# Reading a nanobody interface with a rhodanese domain

The target is a rhodanese domain-containing protein.

Target sequence: MISSFFSKGAYNLDGYHFKNEFTKSSDAVLLDVRTKPEYAPGALPSAIYIDFLGSAFSLELAKLDKAKRYFLYCRSGKRSSSAVSEMRKLGVEAFNLVGGIGTWPK

Starting nanobody sequence: QVQLVESGGGLVQAGGSLRLSCAASGSTSSIADMGWYRQAPGKQRDFLAVIFSTGTTRYADSVKGRFTISRDNAKNTAYLQMNSLKVEDTAVYYCAAESRSNRDKAYWGQGTQVTVSS

Computed backbone of the complex, before any changes:
């Protein structure tokens, strides 16, 4: 069985579509899944942090409010794409920023 | 616990139009995203379109500009307006829905045949 019903392609959004969907969503959460060294110099405003490569990643996902919509990014979009797949297996609405943090619209 | 029933398929000449409907019944409050796939004989099932609960739509490149997905949340129904149909669009068209609260519960309709003659 695939990791997401509509496949990960349907939930991979370019910067403008990602930001637009985020602003249209009630209870939207921006989620930075980069490593600590990556987000220490700065992250997107209001983002919460769960390191995708961290040993606690699955435990932190299990704590998330499943009623919210999560908007994930990393440096390139690859880790966050994988994280979206994992979150959708748990029944959590999740979207990926294609191309990573650098594609977030200014 | 959710049933999806497609309708609106049939035979149409190339250049013509069809509108497919997908009515959901049962425990419909859990439905988040709805969409359409198609499968031609001997081919893999292809993603066509998805509409999010917010109304945002996404399309496969092969159908952009020709197909339009919409939904009526009050009726728990999704629609696929198909214009400028080509022989290559001949396939069984499947409605699909994903549960908001249970990722292992993807719902599929039984499919409706669309045949485009030249």
């Amino acid at each position: 069985m695939i990791s997401s019903f509509f496949s990960k392609g349907a939930y991979n959004l370019d910067g403008y579509h990602f930001k637009n969907e985020f602003t249209k969503s009630s209870d939207a959460v921006l989620l930075d899944v980069r490593t600590k060294p990556e987000y220490a110099p700065g992250a997107l405003p209001s983002a919460i942090y769960i390191d995708f490569l961290g040993s606690a990643f699955s435990l932190e996902l299990a704590k998330l409010d499943k009623a919210k919509r999560y908007f994930l990014y990393c440096r390139s979009g690859k880790r966050s794409s994988s994280a979206v797949s994992e979150m959708r297996k748990l029944g959590v609405e999740a979207f990926n920023l294609v191309g990573g943090i650098g594609t977030w619209p200014k | 616990q959710v049933q999806l029933v497609e309708s609106g398929g049939g035979l149409v000449q190339a250049g013509g139009s069809l509108r497919l409907s997908c009515a959901a019944s049962g425990s419909t409050s859990s439905i988040a995203d709805m969409g359409w796939y198609r499968q031609a004989p001997g081919k893999q099932r292809d993603f066509l379109a998805v509409i999010f609960s917010t109304g945002t739509t996404r399309y496969a490149d092969s159908v952009k500009g020709r197909f339009t997905i919409s939904r009526d949340n009050a009726k728990n129904t999704a629609y696929l307006q198909m214009n400028s149909l080509k022989v290559e669009d001949t396939a069984v068209y499947y409605c699909a829905a994903e549960s908001r609260s249970n990722r292992d519960k993807a719902y599929w309709g039984q499919g409706t045949q669309v045949t485009v003659s030249s």

All structures and outcomes here are a structural model's predictions, plausible but untested by experiment.

## CDR2 and its neighbouring loops

The first variant carries T54Q in the binder's CDR2 (numbering is sequential along each chain). The starting design has no reliable placement on the target, so T54 has no assignable partners. The variant ranks worse than the start. The longer polar side chain leaves the placement unresolved, and T54 stays.

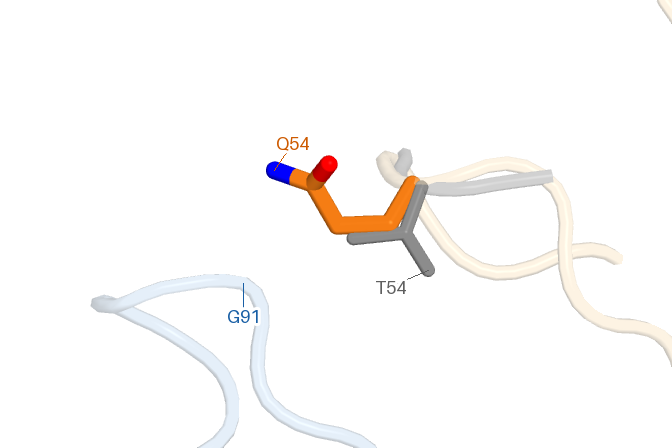
T54Q near target G91, with the old binder overlaid on the new pose, the old side chain gray, the new one orange and target residues blue. Each close-up shows one of several predicted models, with close polar atoms joined by dashes; the text goes by what most predictions agree on, which may be fewer bonds.

F52Y adds a hydroxyl to a CDR2 ring whose partners are likewise undefined. Predicted affinity falls. This variant does not dock convincingly either, so no contact explains the result, and F52 is retained.

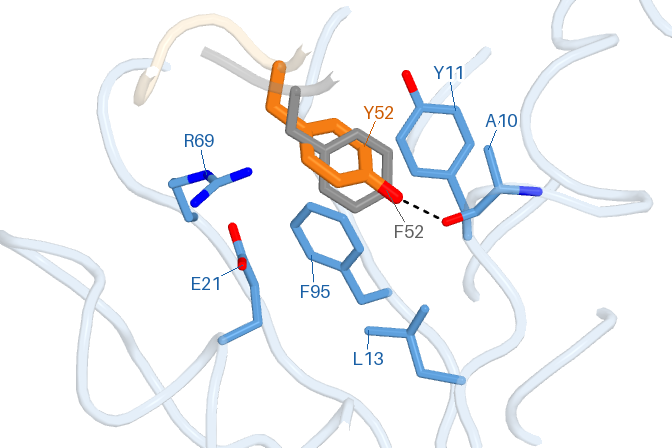
F52Y among target A10, Y11, L13, E21, R69 and F95.

Next, G35L in CDR1 comes with A97D in CDR3, replacing two small residues that have no established contacts. The pair ranks worse than the start and is dropped. With the pose still uncertain, the effects of added bulk and added charge cannot be told apart.

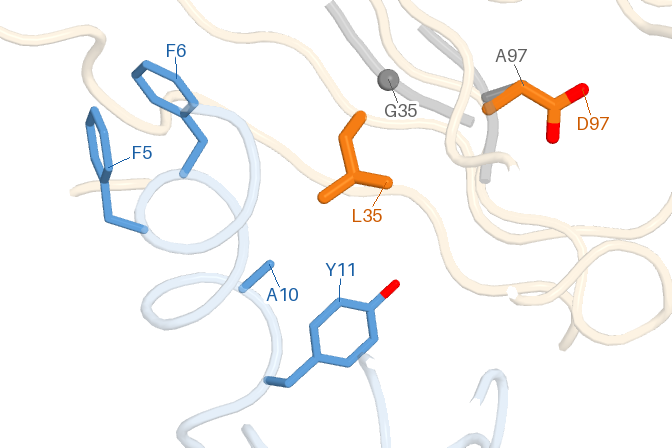
G35L and A97D with target F5, F6, A10 and Y11.

T56D exchanges another unplaced CDR2 threonine for a carboxylate. The mutation is predicted to diminish binding and is not kept. The aspartate finds no dependable partner.

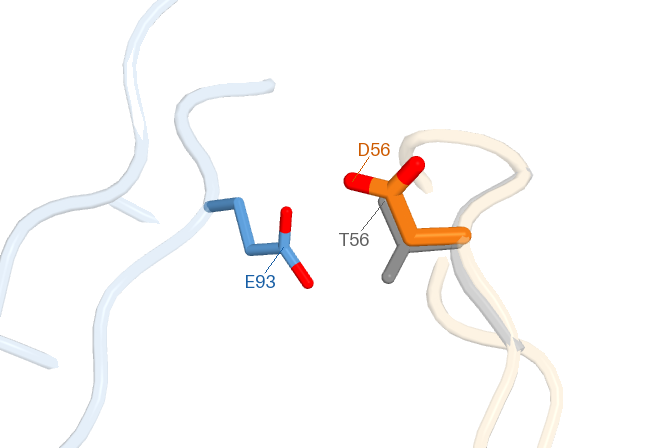
T56D near target E93, with the old binder overlaid on the new pose.

F52L removes the CDR2 aromatic ring while R103I removes a positive charge from CDR3, neither from a known contact. Predicted affinity falls below that of the start. No clear complex emerges to show which mutation is responsible, and both are discarded.

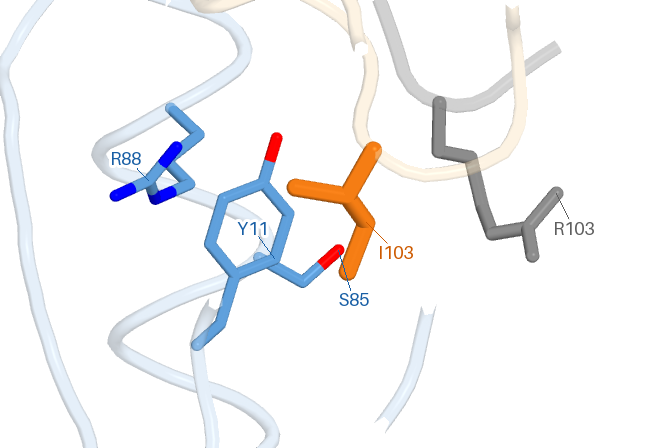
R103I beside target Y11, S85 and R88, with the old binder overlaid on the new pose.

T54Y returns to the first threonine, still without defined partners, and installs a large aromatic side chain. It ranks worse. Tyrosine settles the pose no more than glutamine does, so the start remains the best design so far.

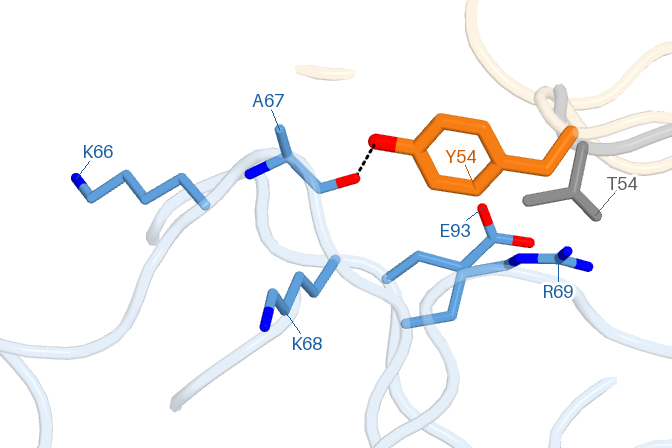
T54Y with target K66, A67, K68, R69 and E93, the old binder superposed on the new pose.

R58G strips a long, positive side chain with no assigned contacts from CDR2. Predicted affinity drops, and the mutation is set aside. The binder's position stays uncertain, so simply removing the arginine is not enough to dock it.

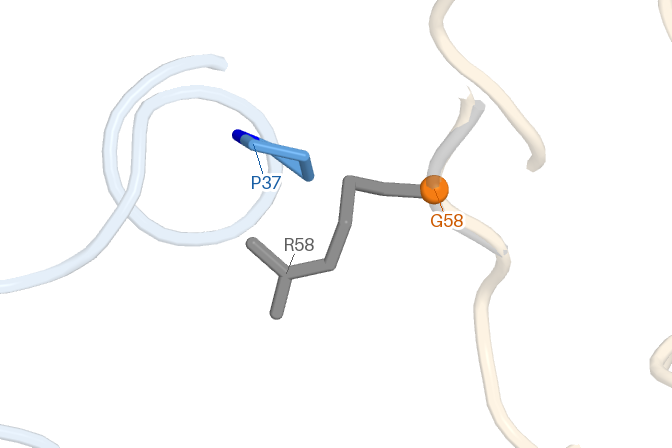
R58G near target P37, with the old binder superposed on the new pose.

R58N replaces that same arginine with a short, neutral amide. The modelled interface improves greatly, and this becomes the best design so far. The binder now has a well-defined pose, with N58 hydrogen bonding to the backbone of target G9, A10 and N12 and resting against L13. An amide can both donate and accept hydrogen bonds, which suits exposed main chain. Since glycine brings no such gain, the likely cause is what asparagine adds, beyond any relief from losing arginine.

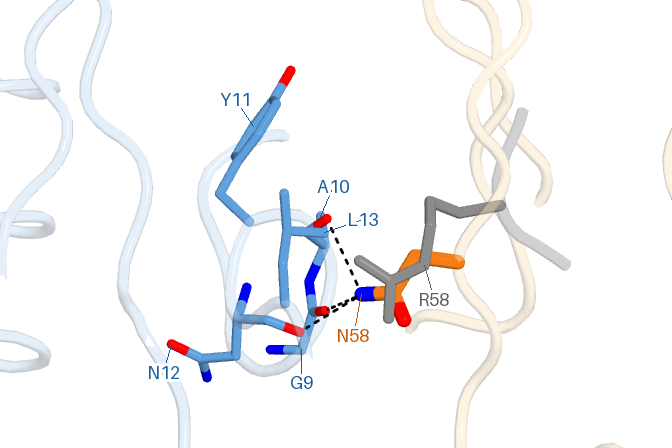
R58N against target G9, A10, Y11, N12 and L13.

## The target's helices and the F5 region

On the R58N background, T56E in CDR2 is paired with D104I in CDR3. Binder T56 lies against target H17 and hydrogen bonds to E21, whereas D104 only grazes target R88, K89 and G91. The variant ranks far worse and is rejected. It loses the defined pose, plausibly because a glutamate beside target E21 turns a hydrogen bond into charge repulsion, although D104I may contribute.

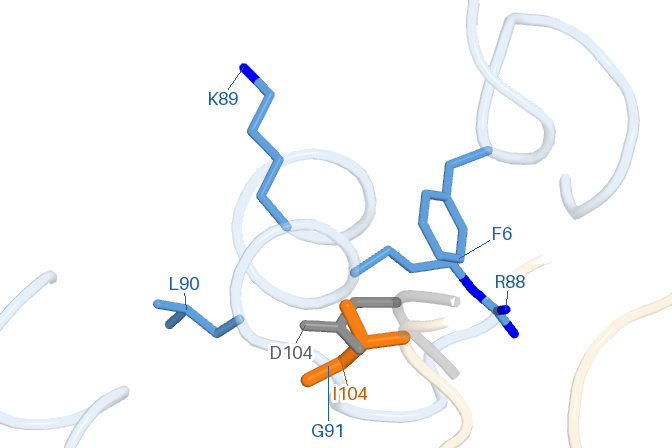
D104I near target F6, R88, K89, L90 and G91, with the variant overlaid on the earlier design's pose.

Another variant combines G35L with N58F. Binder G35 makes glancing contact with target F5, and N58 holds the backbone of target G9, A10 and N12. Predicted affinity falls steeply, so neither mutation is carried forward. The docking becomes unreliable. A phenyl ring cannot reproduce the amide's hydrogen bonds, and leucine may crowd target F5, but neither mutation is tested alone.

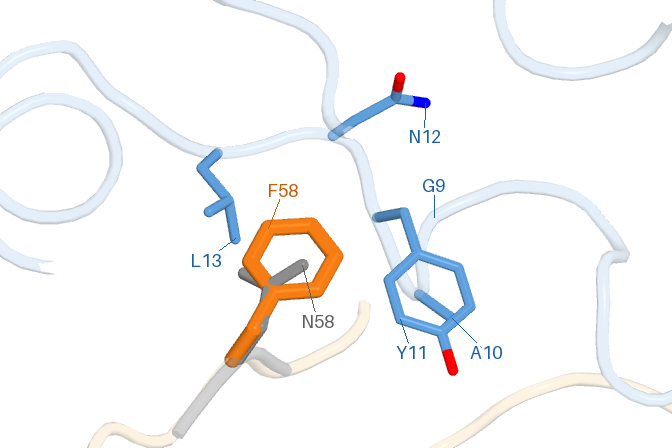
N58F with target G9, A10, Y11, N12 and L13, the variant overlaid on the earlier design's pose.

E98H alters a CDR3 glutamate that sits against target F5 and F6, hydrogen bonds to Y11 and forms a salt bridge with R88. Predicted affinity rises, and H98 joins N58 in the best design so far. The histidine keeps only the F6 contact. Elsewhere, binder R103 gains a hydrogen bond to the backbone of target K66, while binder Y37 loses its hydrogen bond to the target F5 backbone and binder A96 loses contact with F5. Binder D33 is also no longer close to the like charge of target E93. Reduced repulsion may help, but with so much lost, the contacts do not fully explain the gain.

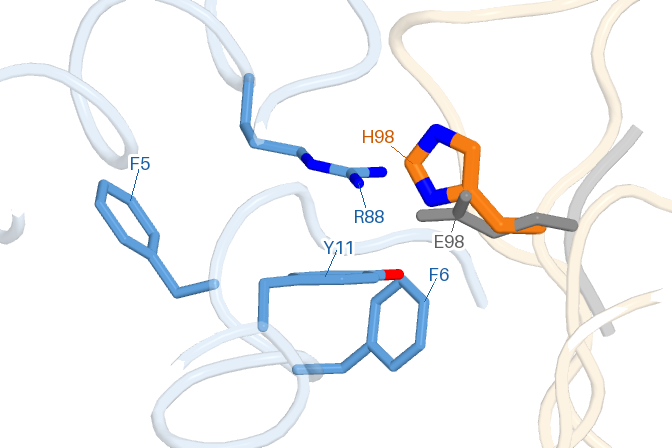
E98H among target F5, F6, Y11 and R88.

## The patch from target G9 to L13

V50Y enlarges a CDR2 valine that nestles against target A10. The modelled interface deteriorates sharply, and V50 stays. The variant has no trustworthy pose, suggesting that this close approach to the helix leaves too little room for a tyrosine.

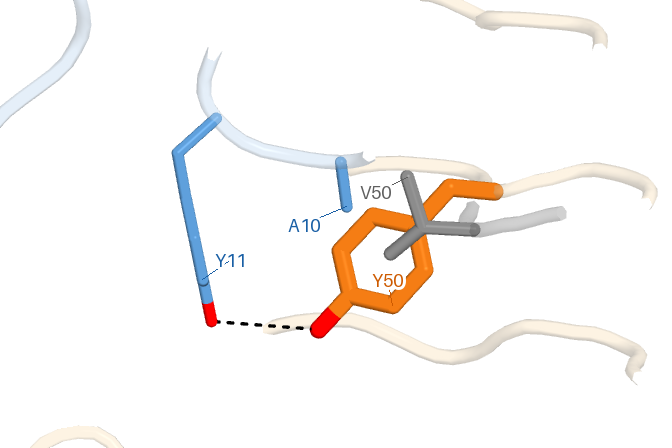
V50Y beside target A10 and Y11.

F52D puts a carboxylate in place of the CDR2 ring that now contacts target Y11, L13, E21 and F95. This ranks far worse than the best design so far and is dropped. The binder can no longer be placed with confidence. Aspartate probably leaves a largely hydrophobic patch uncovered while bringing negative charge toward target E21. Tyrosine and leucine also appear here in lower-ranking variants, though on the undocked starting design, and leucine only in a pair.

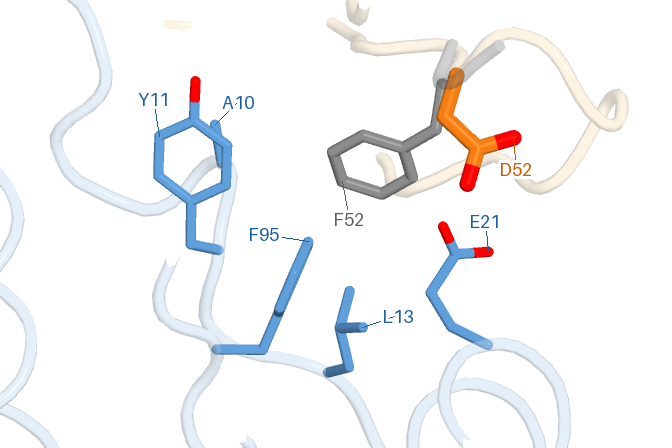
F52D among target A10, Y11, L13, E21 and F95, with the variant superposed on the earlier design's pose.

N58Q lengthens by one methylene the side chain that bonds to the backbone of target G9, A10 and N12 and touches L13. It is predicted to diminish binding severely, so N58 is kept. The defined pose disappears even though the amide remains. Geometry therefore seems as important as chemistry, perhaps because main-chain partners cannot easily shift to accommodate a longer side chain.

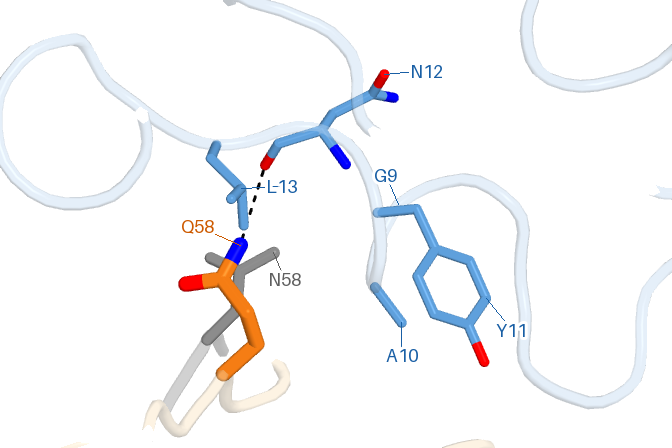
N58Q against target G9, A10, Y11, N12 and L13.

## CDR3 and the target's N-terminal strand

R103P and D104N change adjacent CDR3 residues. Binder R103 hydrogen bonds to the backbone of target K66 and leans on G91, while D104 just brushes target K89 and G91. Together they are predicted to boost binding greatly, and both enter the best design so far.

P103 lies across target G91, V92 and E93. N104 makes a main-chain hydrogen bond with target F5, contacts F6 and bonds to the backbone of K89. Nearby, binder H98 gains a hydrogen bond to the target F5 backbone, and binder A106 pairs its backbone with target S3 while touching F5. CDR3 thus runs alongside the target's N-terminus like an added strand. Proline may stiffen the loop, and a neutral amide may be easier to bury than a carboxylate, but the credit belongs to the pair.

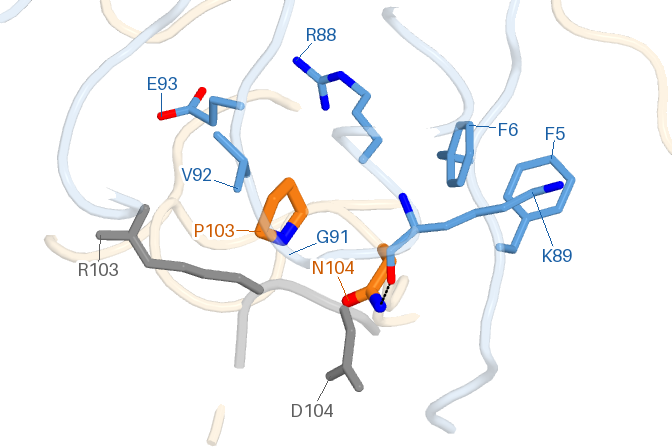
R103P and D104N with target F5, F6, R88, K89, G91, V92 and E93.

D33S in CDR1 comes with Y107W in CDR3. Binder D33 lies against target Y11 and hydrogen bonds to it, and Y107 rests on target I2. The modelled interface deteriorates markedly, and neither mutation is kept. S33 scarcely reaches target Y11, although W107 touches both M1 and I2. New contacts link binder H98, P103 and K105 to target F5, R88 and S3, respectively. However, H98 loses its hydrogen bond to the F5 backbone, and binder F47 and N104 lose their packing against target S7 and F6. The lost hydrogen bonds may outweigh the additions, but either mutation could be responsible.

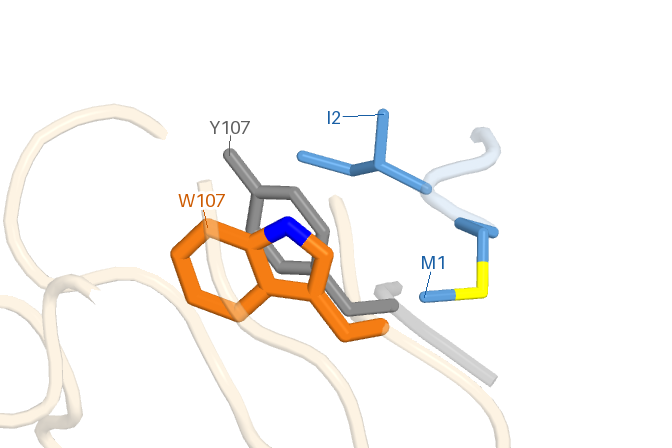
Y107W beside target M1 and I2.

## The whole interface

The best design overall carries R58N, E98H, R103P and D104N. It ranks far better than the start, and its interface is confidently predicted.

Final nanobody sequence: QVQLVESGGGLVQAGGSLRLSCAASGSTSSIADMGWYRQAPGKQRDFLAVIFSTGTTNYADSVKGRFTISRDNAKNTAYLQMNSLKVEDTAVYYCAAHSRSNPNKAYWGQGTQVTVSS

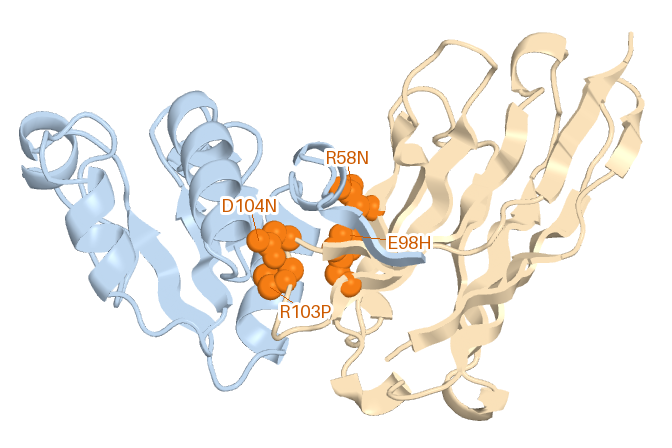
The whole final complex, with the target pale blue, the binder pale orange and side chains that differ from the start as orange spheres.

Against this target, the predictions favor a binder that satisfies exposed backbone and covers the hydrophobic groups beside it. In CDR2, the clearest preference is asparagine at 58, facing the main chain of target G9, A10 and N12. Around it they favor a compact valine at 50 against target A10, phenylalanine at 52 against target Y11 and F95, and small hydroxyl-bearing threonines at 54 and 56 for target E21.

In CDR3 they favor histidine over glutamate at 98, and proline at 103 together with asparagine at 104. The backbones of binder N104, A106 and framework W108 then pair with target F5, S3 and M1. Binder R100 forms salt bridges with target D27 and E93, and framework Y37 and F47 add packing, though none of these three is varied.

The predictions argue against bulk at 50, a carboxylate at 52 and even a slightly longer amide at 58. On the weaker evidence of paired mutations, they also discourage bulk at 35, an acid at 56 beside target E21, and giving up binder D33 and Y107.